# Side-chain swaps in a minibinder for the YopE chaperone SycE

A glutamate just beyond the end of a strand marked the binding site on the YopE chaperone SycE from Vibrio. It offered the starting design, an 80-residue minibinder, both backbone hydrogen bonding and a charged partner. All structures and binding effects described here were computed, and none was measured.

Target sequence: MDSLLNVVALFCEKVGLPHPTEEKDVFTFIIEEQEINITQLPAGHLLMFSTLPDHYIENYHQIEIYSNNLYKPSIGWSQDAYAWVMWNRQPFEHLDINTIYQQAFNLSEGYAQASIKATREPVPEPQMNNLFSTAIKA

Starting design: DNAQYFWVKIGKYTMRVERFRNKDGNIVLIIDFLDKETGEVARYIVEFDEKLNVLSVSDVPKKYQKVLAKVIYSVLSMPQ

A model of the two together, with the target as the first chain:
């Protein structure tokens, strides 16, 4: 496995998406409301990351993530995203469709743990009828 | 250009969202939508001003409005 586009194609096959055909530095997915960004960083390594909500929550760095699997995710601060991120990484040299999916699954499980353990208040869902009913007049 | 792309899978729905700013500085989302259960295919376009007021939105069938709203707000909340 020697290109990010090929890795992304395998990921898309596993999750039931049409795969992208253009080279990009980062591919952004939303899988069942979970943001997953897939990139190569450093060279030869598959990095997956998700931005954690509420960048002002400082206790993210104290949260322990439990994982029974390889690719245990970590939490870090990203200045570029101005956000906390959940991330994991593996080398390209042993990738197949199952190890790629396992990395994404482990990331999603870590994200869920961090979201539950963070000290924050629930955010109400946006009202959907406002989006589609008021915009038609414009 | 300045376009970003989001590949979305929620249950039986798949979408590819393109987000960019047009020449007026408005945020445009172009959503290529597929309902994998019915085979229904559509393209929806939503436009927001710089303050995120809705300027226009395609006519979306009622059955898809909830999932599209979630995707639209999720995409708008992501950086850049």
């Amino acid at each position: 496995m020697d290109s990010l586009l090929n890795v992304v194609a395998l990921f898309c096959e596993k999750v039931g998406l049409p795969h992208p055909t253009e080279e990009k530095d980062v591919f952004t997915f939303i899988i069942e409301e979970q943001e997953i960004n897939i990139t190569q960083l450093p060279a030869g390594h598959l990095l997956m990351f998700s931005t954690l909500p509420d960048h002002y929550i400082e206790n993210y760095h104290q949260i322990e993530i439990y994982s029974n699997n390889l690719y245990k995710p970590s939490i870090g601060w990203s200045q570029d995203a101005y956000a906390w991120v959940m991330w994991n990484r593996q080398p390209f040299e042993h990738l197949d469709i199952n190890t790629i999916y396992q990395q994404a699954f482990n990331l999603s499980e870590g994200y869920a743990q961090a979201s539950i353990k963070a000290t924050r208040e629930p955010v109400p869902e946006p009202q959907m009828n406002n989006l589609f009913s008021t915009a038609i007049k414009a | 250009d300045n376009a970003q792309y989001f590949w979305v899978k929620i249950g039986k729905y798949t979408m590819r969202v393109e987000r960019f700013r047009n020449k007026d500085g408005n945020i445009v989302l172009i959503i290529d939508f597929l309902d994998k259960e019915t085979g229904e295919v559509a393209r929806y376009i939503v436009e927001f001003d710089e303050k995120l007021n809705v300027l226009s939105v395609s006519d979306v069938p009622k059955k898809y409005q909830k999932v599209l709203a979630k995707v639209i707000y999720s995409v708008l909340s992501m950086p850049q």

That glutamate was the target's E32. The binder's first strand ran alongside the target strand leading up to it, with binder W7 and K9 pairing through their backbones with target T28, I30 and E32. Elsewhere, the binder's helix and later strands met a nonpolar stretch of target loop containing M128, L131, F132 and A135.

Every swap was made in the binder. Each design was compared with the baseline, the best design up to that point, which was initially the starting sequence.

## Design 1: W to M at position 7, Q to M at position 65, I to L at position 72

With these swaps, predicted binding was far weaker, and they were dropped. Binder W7 had rested against target P20, K24, F27 and F29, while Q65 and I72 in the helix met target F132 and L131. The variant could not be placed reliably. Trading a broad ring for flexible methionine may have cost packing, but the swaps' effects could not be separated.

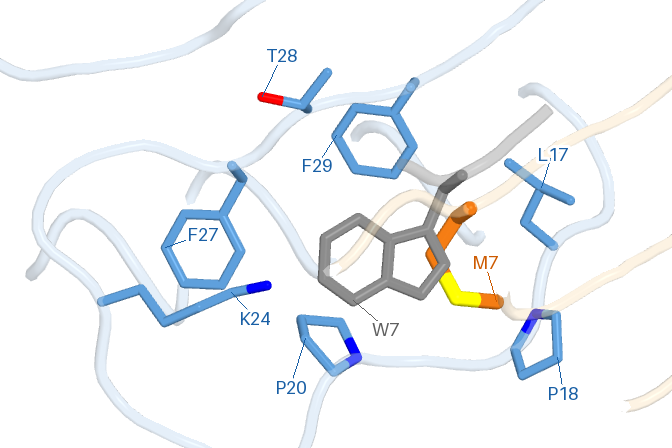
W to M at position 7 is shown with target P20, K24, F27 and F29, with the old side chain gray, the new one orange and target residues blue. Each close-up shows one of several predicted models, with close polar atoms joined by dashes; a bond that most other predictions lack is treated as absent in the text.

## Design 2: G to A at position 11, V to L at position 54, I to A at position 72

The modelled interface deteriorated sharply, leaving the baseline unchanged. Binder A11 kept the backbone hydrogen bond to target E32. L54, in a loop, still met target L131 but lost A135, and the small A72 only grazed L131. Helix contacts also shifted: binder L68 and A69 picked up target F132 and L131, while K66 left M128. Poorer packing around L131 was a plausible cause, though no swap was isolated.

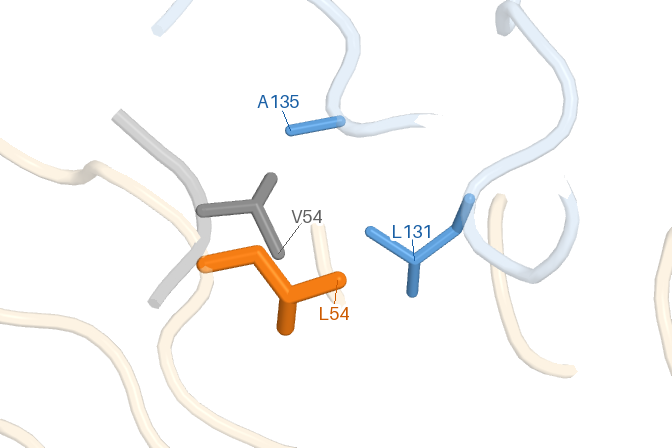
V to L at position 54 is shown with target L131 and A135.

## Design 3: L to S at position 55, L to S at position 68, M to H at position 78

This combination was much less likely to bind, by the model, and was discarded. Binder M78 had lain against target I30 and E35, but L55 had no consistent target contact and L68 only brushed F132. No dependable arrangement emerged. Replacing leucines with polar serines may have undermined the binder's own fold, although the histidine could also have contributed.

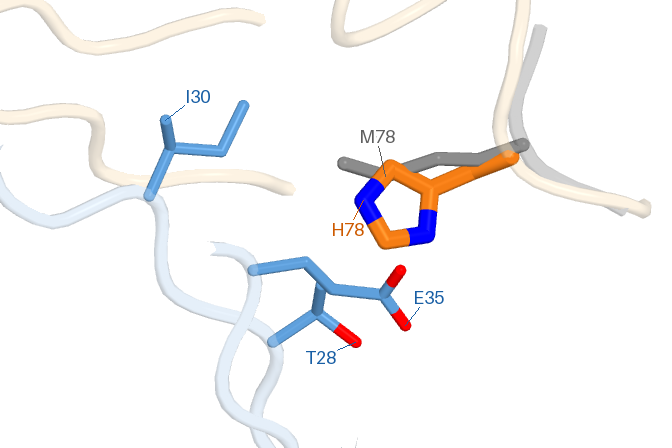
M to H at position 78 is overlaid on the baseline pose with target T28, I30 and E35.

## Design 4: Q to Y at position 65

Q to Y at position 65 left predicted binding about the same and was not adopted. Glutamine and tyrosine both leaned from the binder's helix onto target F132. An aromatic neighbour for that phenylalanine brought no evident advantage.

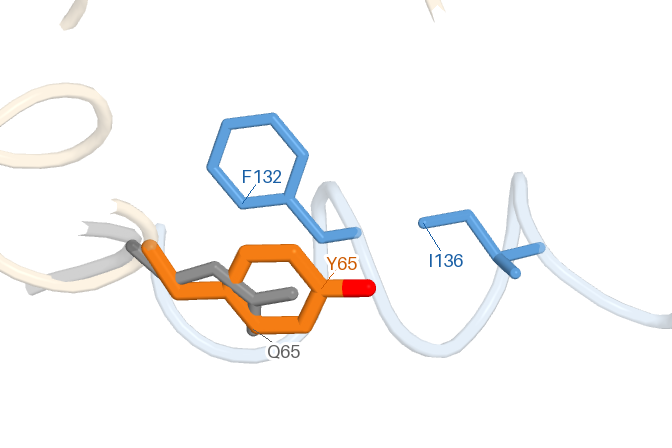
Q to Y at position 65 is shown with target F132 and I136.

## Design 5: G to Q at position 11

The modelled interface was about as good with G to Q at position 11, so the baseline stayed. This loop residue bonded to target E32 through its backbone, which probably explained why glycine, alanine and glutamine all kept the bond. Binder K66 lost target M128 without apparent cost.

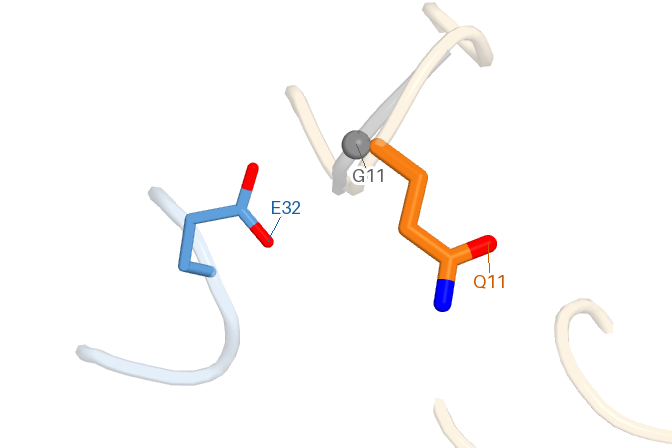
G to Q at position 11 is shown with target E32.

## Design 6: F to P at position 6, V to L at position 54, K to Q at position 70

These swaps were predicted to destabilize the complex severely and were set aside. Binder F6 had covered target T28, V54 had met L131 and A135, and K70 had formed a salt bridge with E33. The model found no convincing placement. Proline lacks an amide hydrogen and suits strands poorly, while glutamine has no charge, but neither could be singled out.

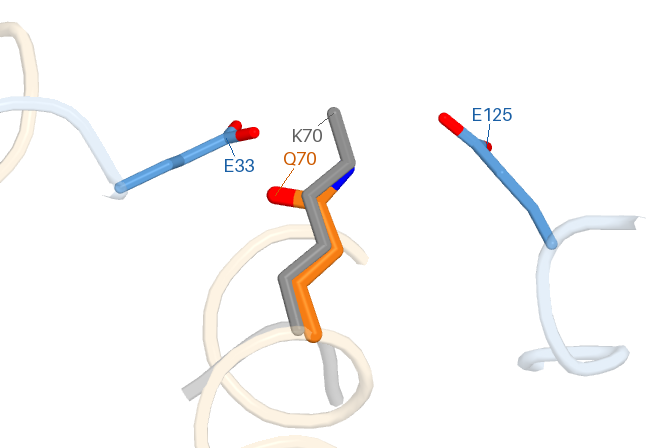
K to Q at position 70 is overlaid on the baseline pose with target E33 and E125.

## Design 7: V to F at position 8

V to F at position 8 made predicted binding weaker, and valine was retained. Both side chains reached from the first strand to target I30. With phenylalanine, binder F6 also touched I30 and R16 bridged to target E22, but binder W7, K66 and M78 lost target K24, M128 and E35, respectively. The larger ring seemed to disturb the surrounding fit.

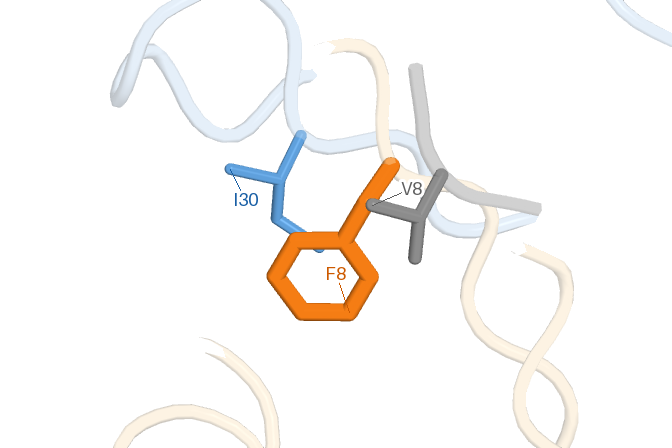
V to F at position 8 is shown with target I30.

## Design 8: I to V at position 10

After I to V at position 10, the binder was about as likely to bind, by the model, and the baseline stood. Isoleucine had only skimmed target E32 and E33, and valine skimmed E32 alone. Neither nonpolar side chain had much to offer those carboxylates.

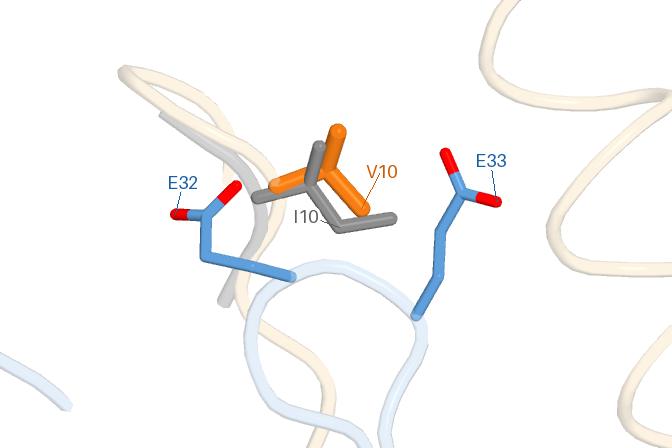
I to V at position 10 is shown with target E32 and E33.

## Design 9: F to L at position 6

With F to L at position 6 alone, the modelled interface deteriorated badly, and the swap was rejected. The variant had no reliable placement. Binder F6's contact with target T28 seemed too modest to explain this, so the ring may also have supported the pairing strand. Its loss could likewise have contributed in design 6.

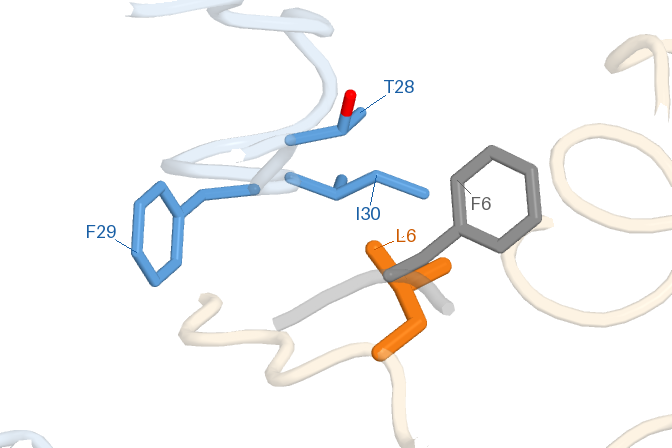
F to L at position 6 is shown with target T28, F29 and I30.

## Design 10: S to R at position 74

S to R at position 74 was predicted to stabilize the complex, and this design became the baseline. Serine in the binder's helix had just reached target I30, whereas arginine also brushed E33 and E35. No steady salt bridge appeared, and binder K66 lost target M128. The gain may have come from placing positive charge near the glutamates.

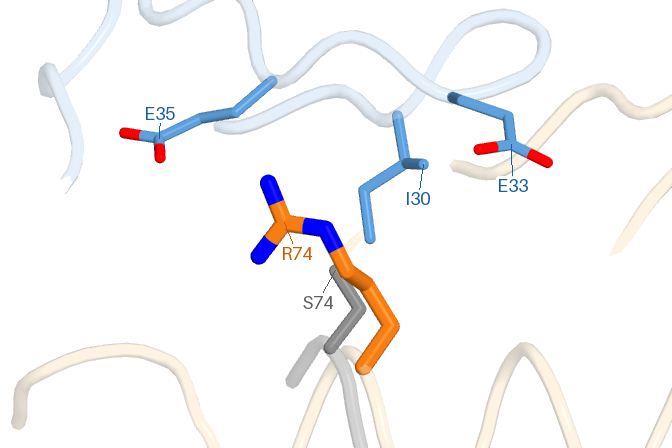
S to R at position 74 is shown with target I30, E33 and E35.

## Design 11: M to F at position 78

M to F at position 78 made little difference to predicted binding and was not carried forward. The ring kept this loop position's contacts with target I30 and E35 and added T28. Binder R16 and R74 gained salt bridges to target E22 and E35, while W7 lost target K24. Added contacts did not translate into a net benefit.

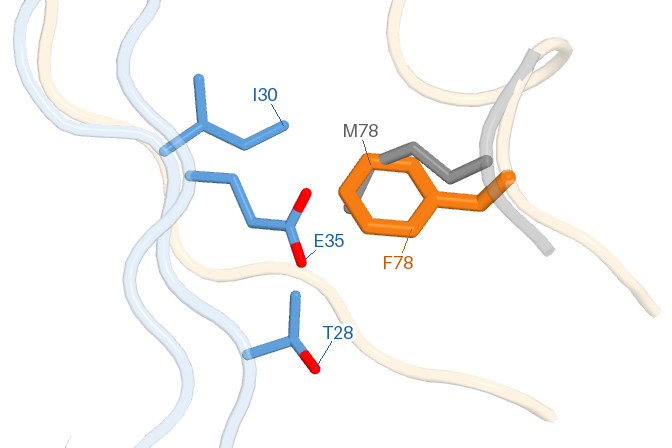
M to F at position 78 is shown with target T28, I30 and E35.

## Design 12: R to E at position 16

The modelled interface improved with R to E at position 16, which joined R74 in the new baseline. Arginine, on the binder's second strand, had held no lasting target contact, and glutamate merely grazed target P18. Binder K9 even lost its salt bridge to target E32. The contacts did not explain the gain.

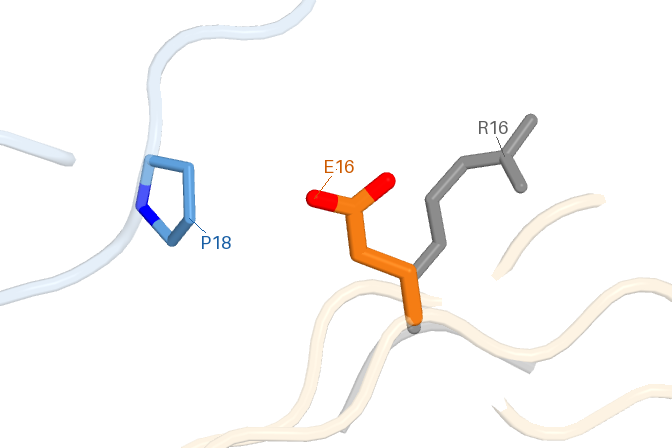
R to E at position 16 is shown with target P18.

## Design 13: D to S at position 1, W to Y at position 7, I to K at position 10

Predicted binding was stronger with these swaps, and all entered the baseline. Binder position 1 had no steady target contact before or after. Y7 gave up target K24 but preserved the packing against P20, F27 and F29 and the backbone pairing. I10 had by then rested on target E32, and its replacement, K10, formed a salt bridge with E33 as binder K70 lost its own.

Binder K9 also regained its bridge to target E32, and T14 reached P18. Adjacent lysines facing adjacent glutamates made chemical sense, but the credit belonged to the set.

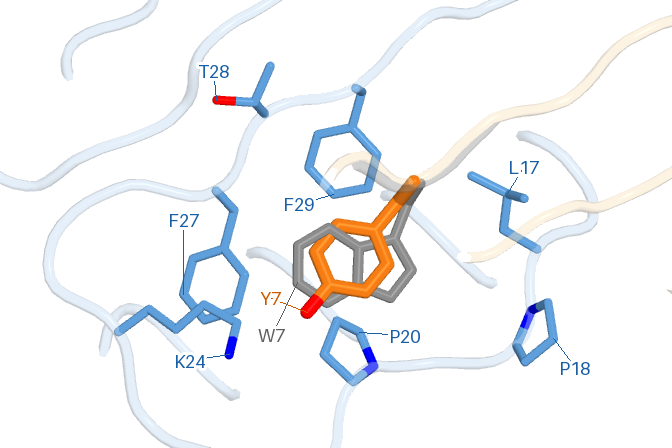
W to Y at position 7 is shown with target P20, K24, F27 and F29.

## Design 14: Y to R at position 7, V to I at position 8, M to P at position 78

The model judged this design far less likely to bind, and the baseline was kept. Binder Y7 had occupied a largely nonpolar patch, while V8 and M78 shared target I30. No trustworthy pose remained. Charge in that patch, extra bulk at position 8 or the loss of methionine's reach could each have hurt.

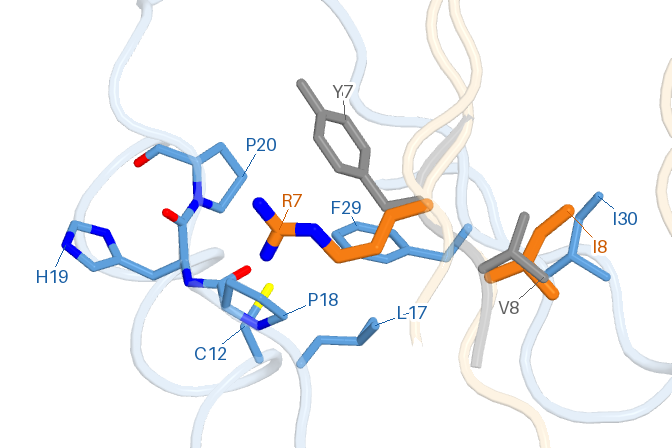
Y to R at position 7 and V to I at position 8 are overlaid on the baseline pose with target L17, P20, F29 and I30.

## Design 15: K to Y at position 9

K to Y at position 9 was predicted to destabilize the complex greatly and was not kept. The binder's lysine had lain along target V15, G16 and L17 and formed a salt bridge with E32, while its backbone paired with I30 and E32. The variant could not be positioned with confidence. Since design 12 had improved despite losing that bridge, tyrosine's rigid bulk may have mattered as well as its lack of charge.

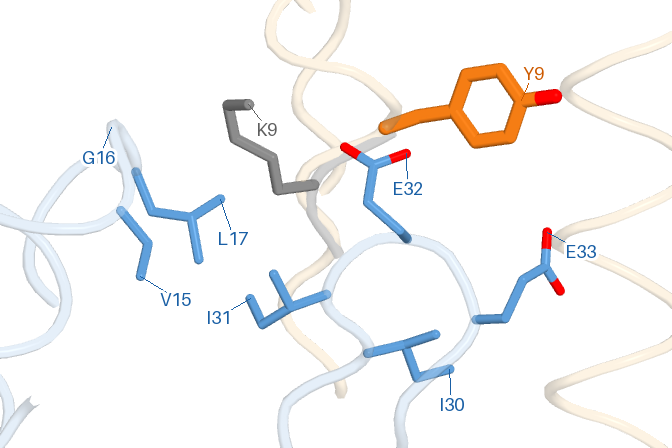
K to Y at position 9 is overlaid on the baseline pose with target V15, G16, L17, I30 and E32.

## Design 16: Y to R at position 7, V to L at position 57, Y to R at position 73

Here the modelled interface deteriorated drastically, and none of the swaps was retained. Binder Y7 had met target P20, F27 and F29, V57 had met F132 and A135, and Y73 had met M128 and L131. The binder found no dependable seat. Arginines may have suited both nonpolar regions poorly, though individual contributions remained unknown.

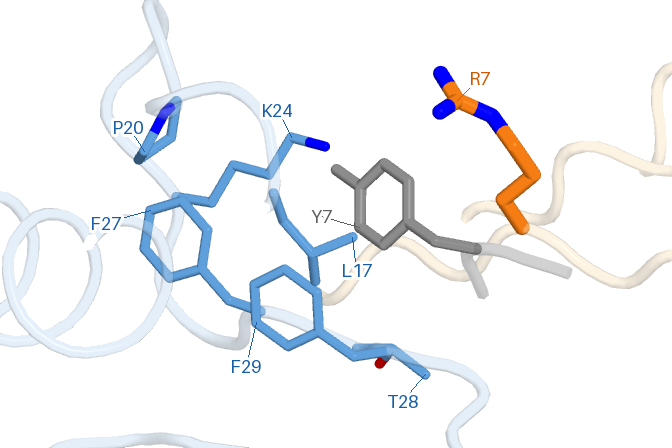
Y to R at position 7 is shown with target L17, P20, F27 and F29.

## Design 17: V to F at position 8

On the updated baseline, V to F at position 8 again gave weaker predicted binding and was rejected. Phenylalanine kept target I30, binder F6 also reached it, and R74 gained a salt bridge and a hydrogen bond to target E33. These gains did not explain the decline, but its recurrence suggested that a compact side chain fitted better.

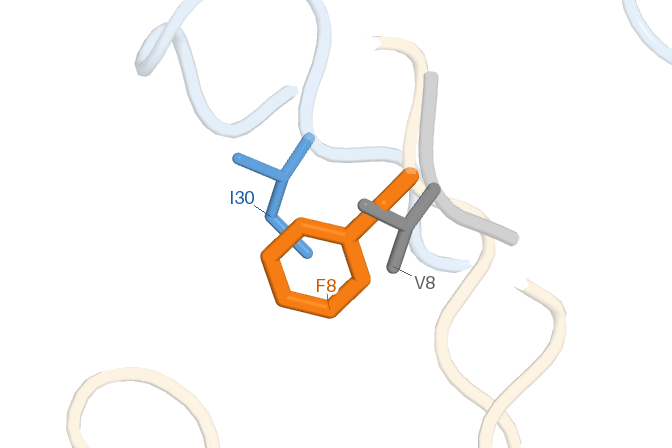
V to F at position 8 is shown with target I30.

## What the predictions favored

Design 13 was the best overall, with a confidently modelled interface and far stronger predicted binding than the start. It carried S1, Y7, K10, E16 and R74.

Final design: SNAQYFYVKKGKYTMEVERFRNKDGNIVLIIDFLDKETGEVARYIVEFDEKLNVLSVSDVPKKYQKVLAKVIYRVLSMPQ

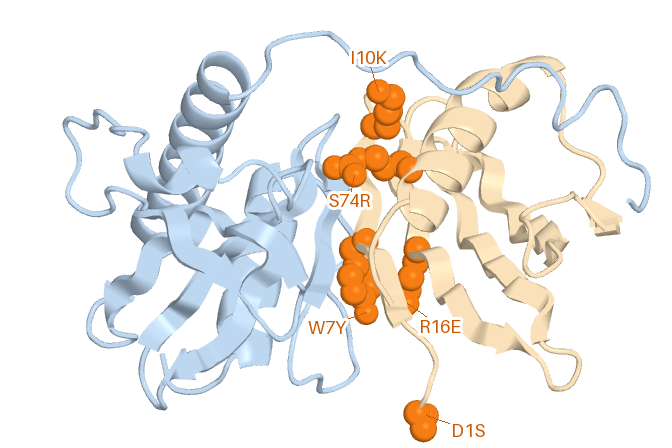
The final complex is shown with the target pale blue, the binder pale orange and the side chains that differ from the start as orange spheres.

The predictions favored a first strand paired with the backbone of target T28, I30 and E32. On that strand, they preferred phenylalanine at position 6, compact valine at 8 and lysine at 9. An aromatic ring at position 7 appeared to suit target P20, F27 and F29, although alternatives were tried only in combinations.

Positive side chains at binder positions 10 and 74 appeared to complement the acidic edge around target E33 and E35, and glutamate was preferred to arginine at 16 for unclear reasons. Binder F48, V54, V57, V60, A69, I72 and Y73 supplied largely nonpolar cover for target M128, L131, F132 and A135. Positions 11, 65 and 78 tolerated the single swaps tried.

The clearest choices to avoid, by the model, were leucine at position 6, phenylalanine at 8 and tyrosine at 9. Less certainly, the predictions argued against proline in the pairing strand, arginine against nonpolar patches and a much smaller side chain at 72.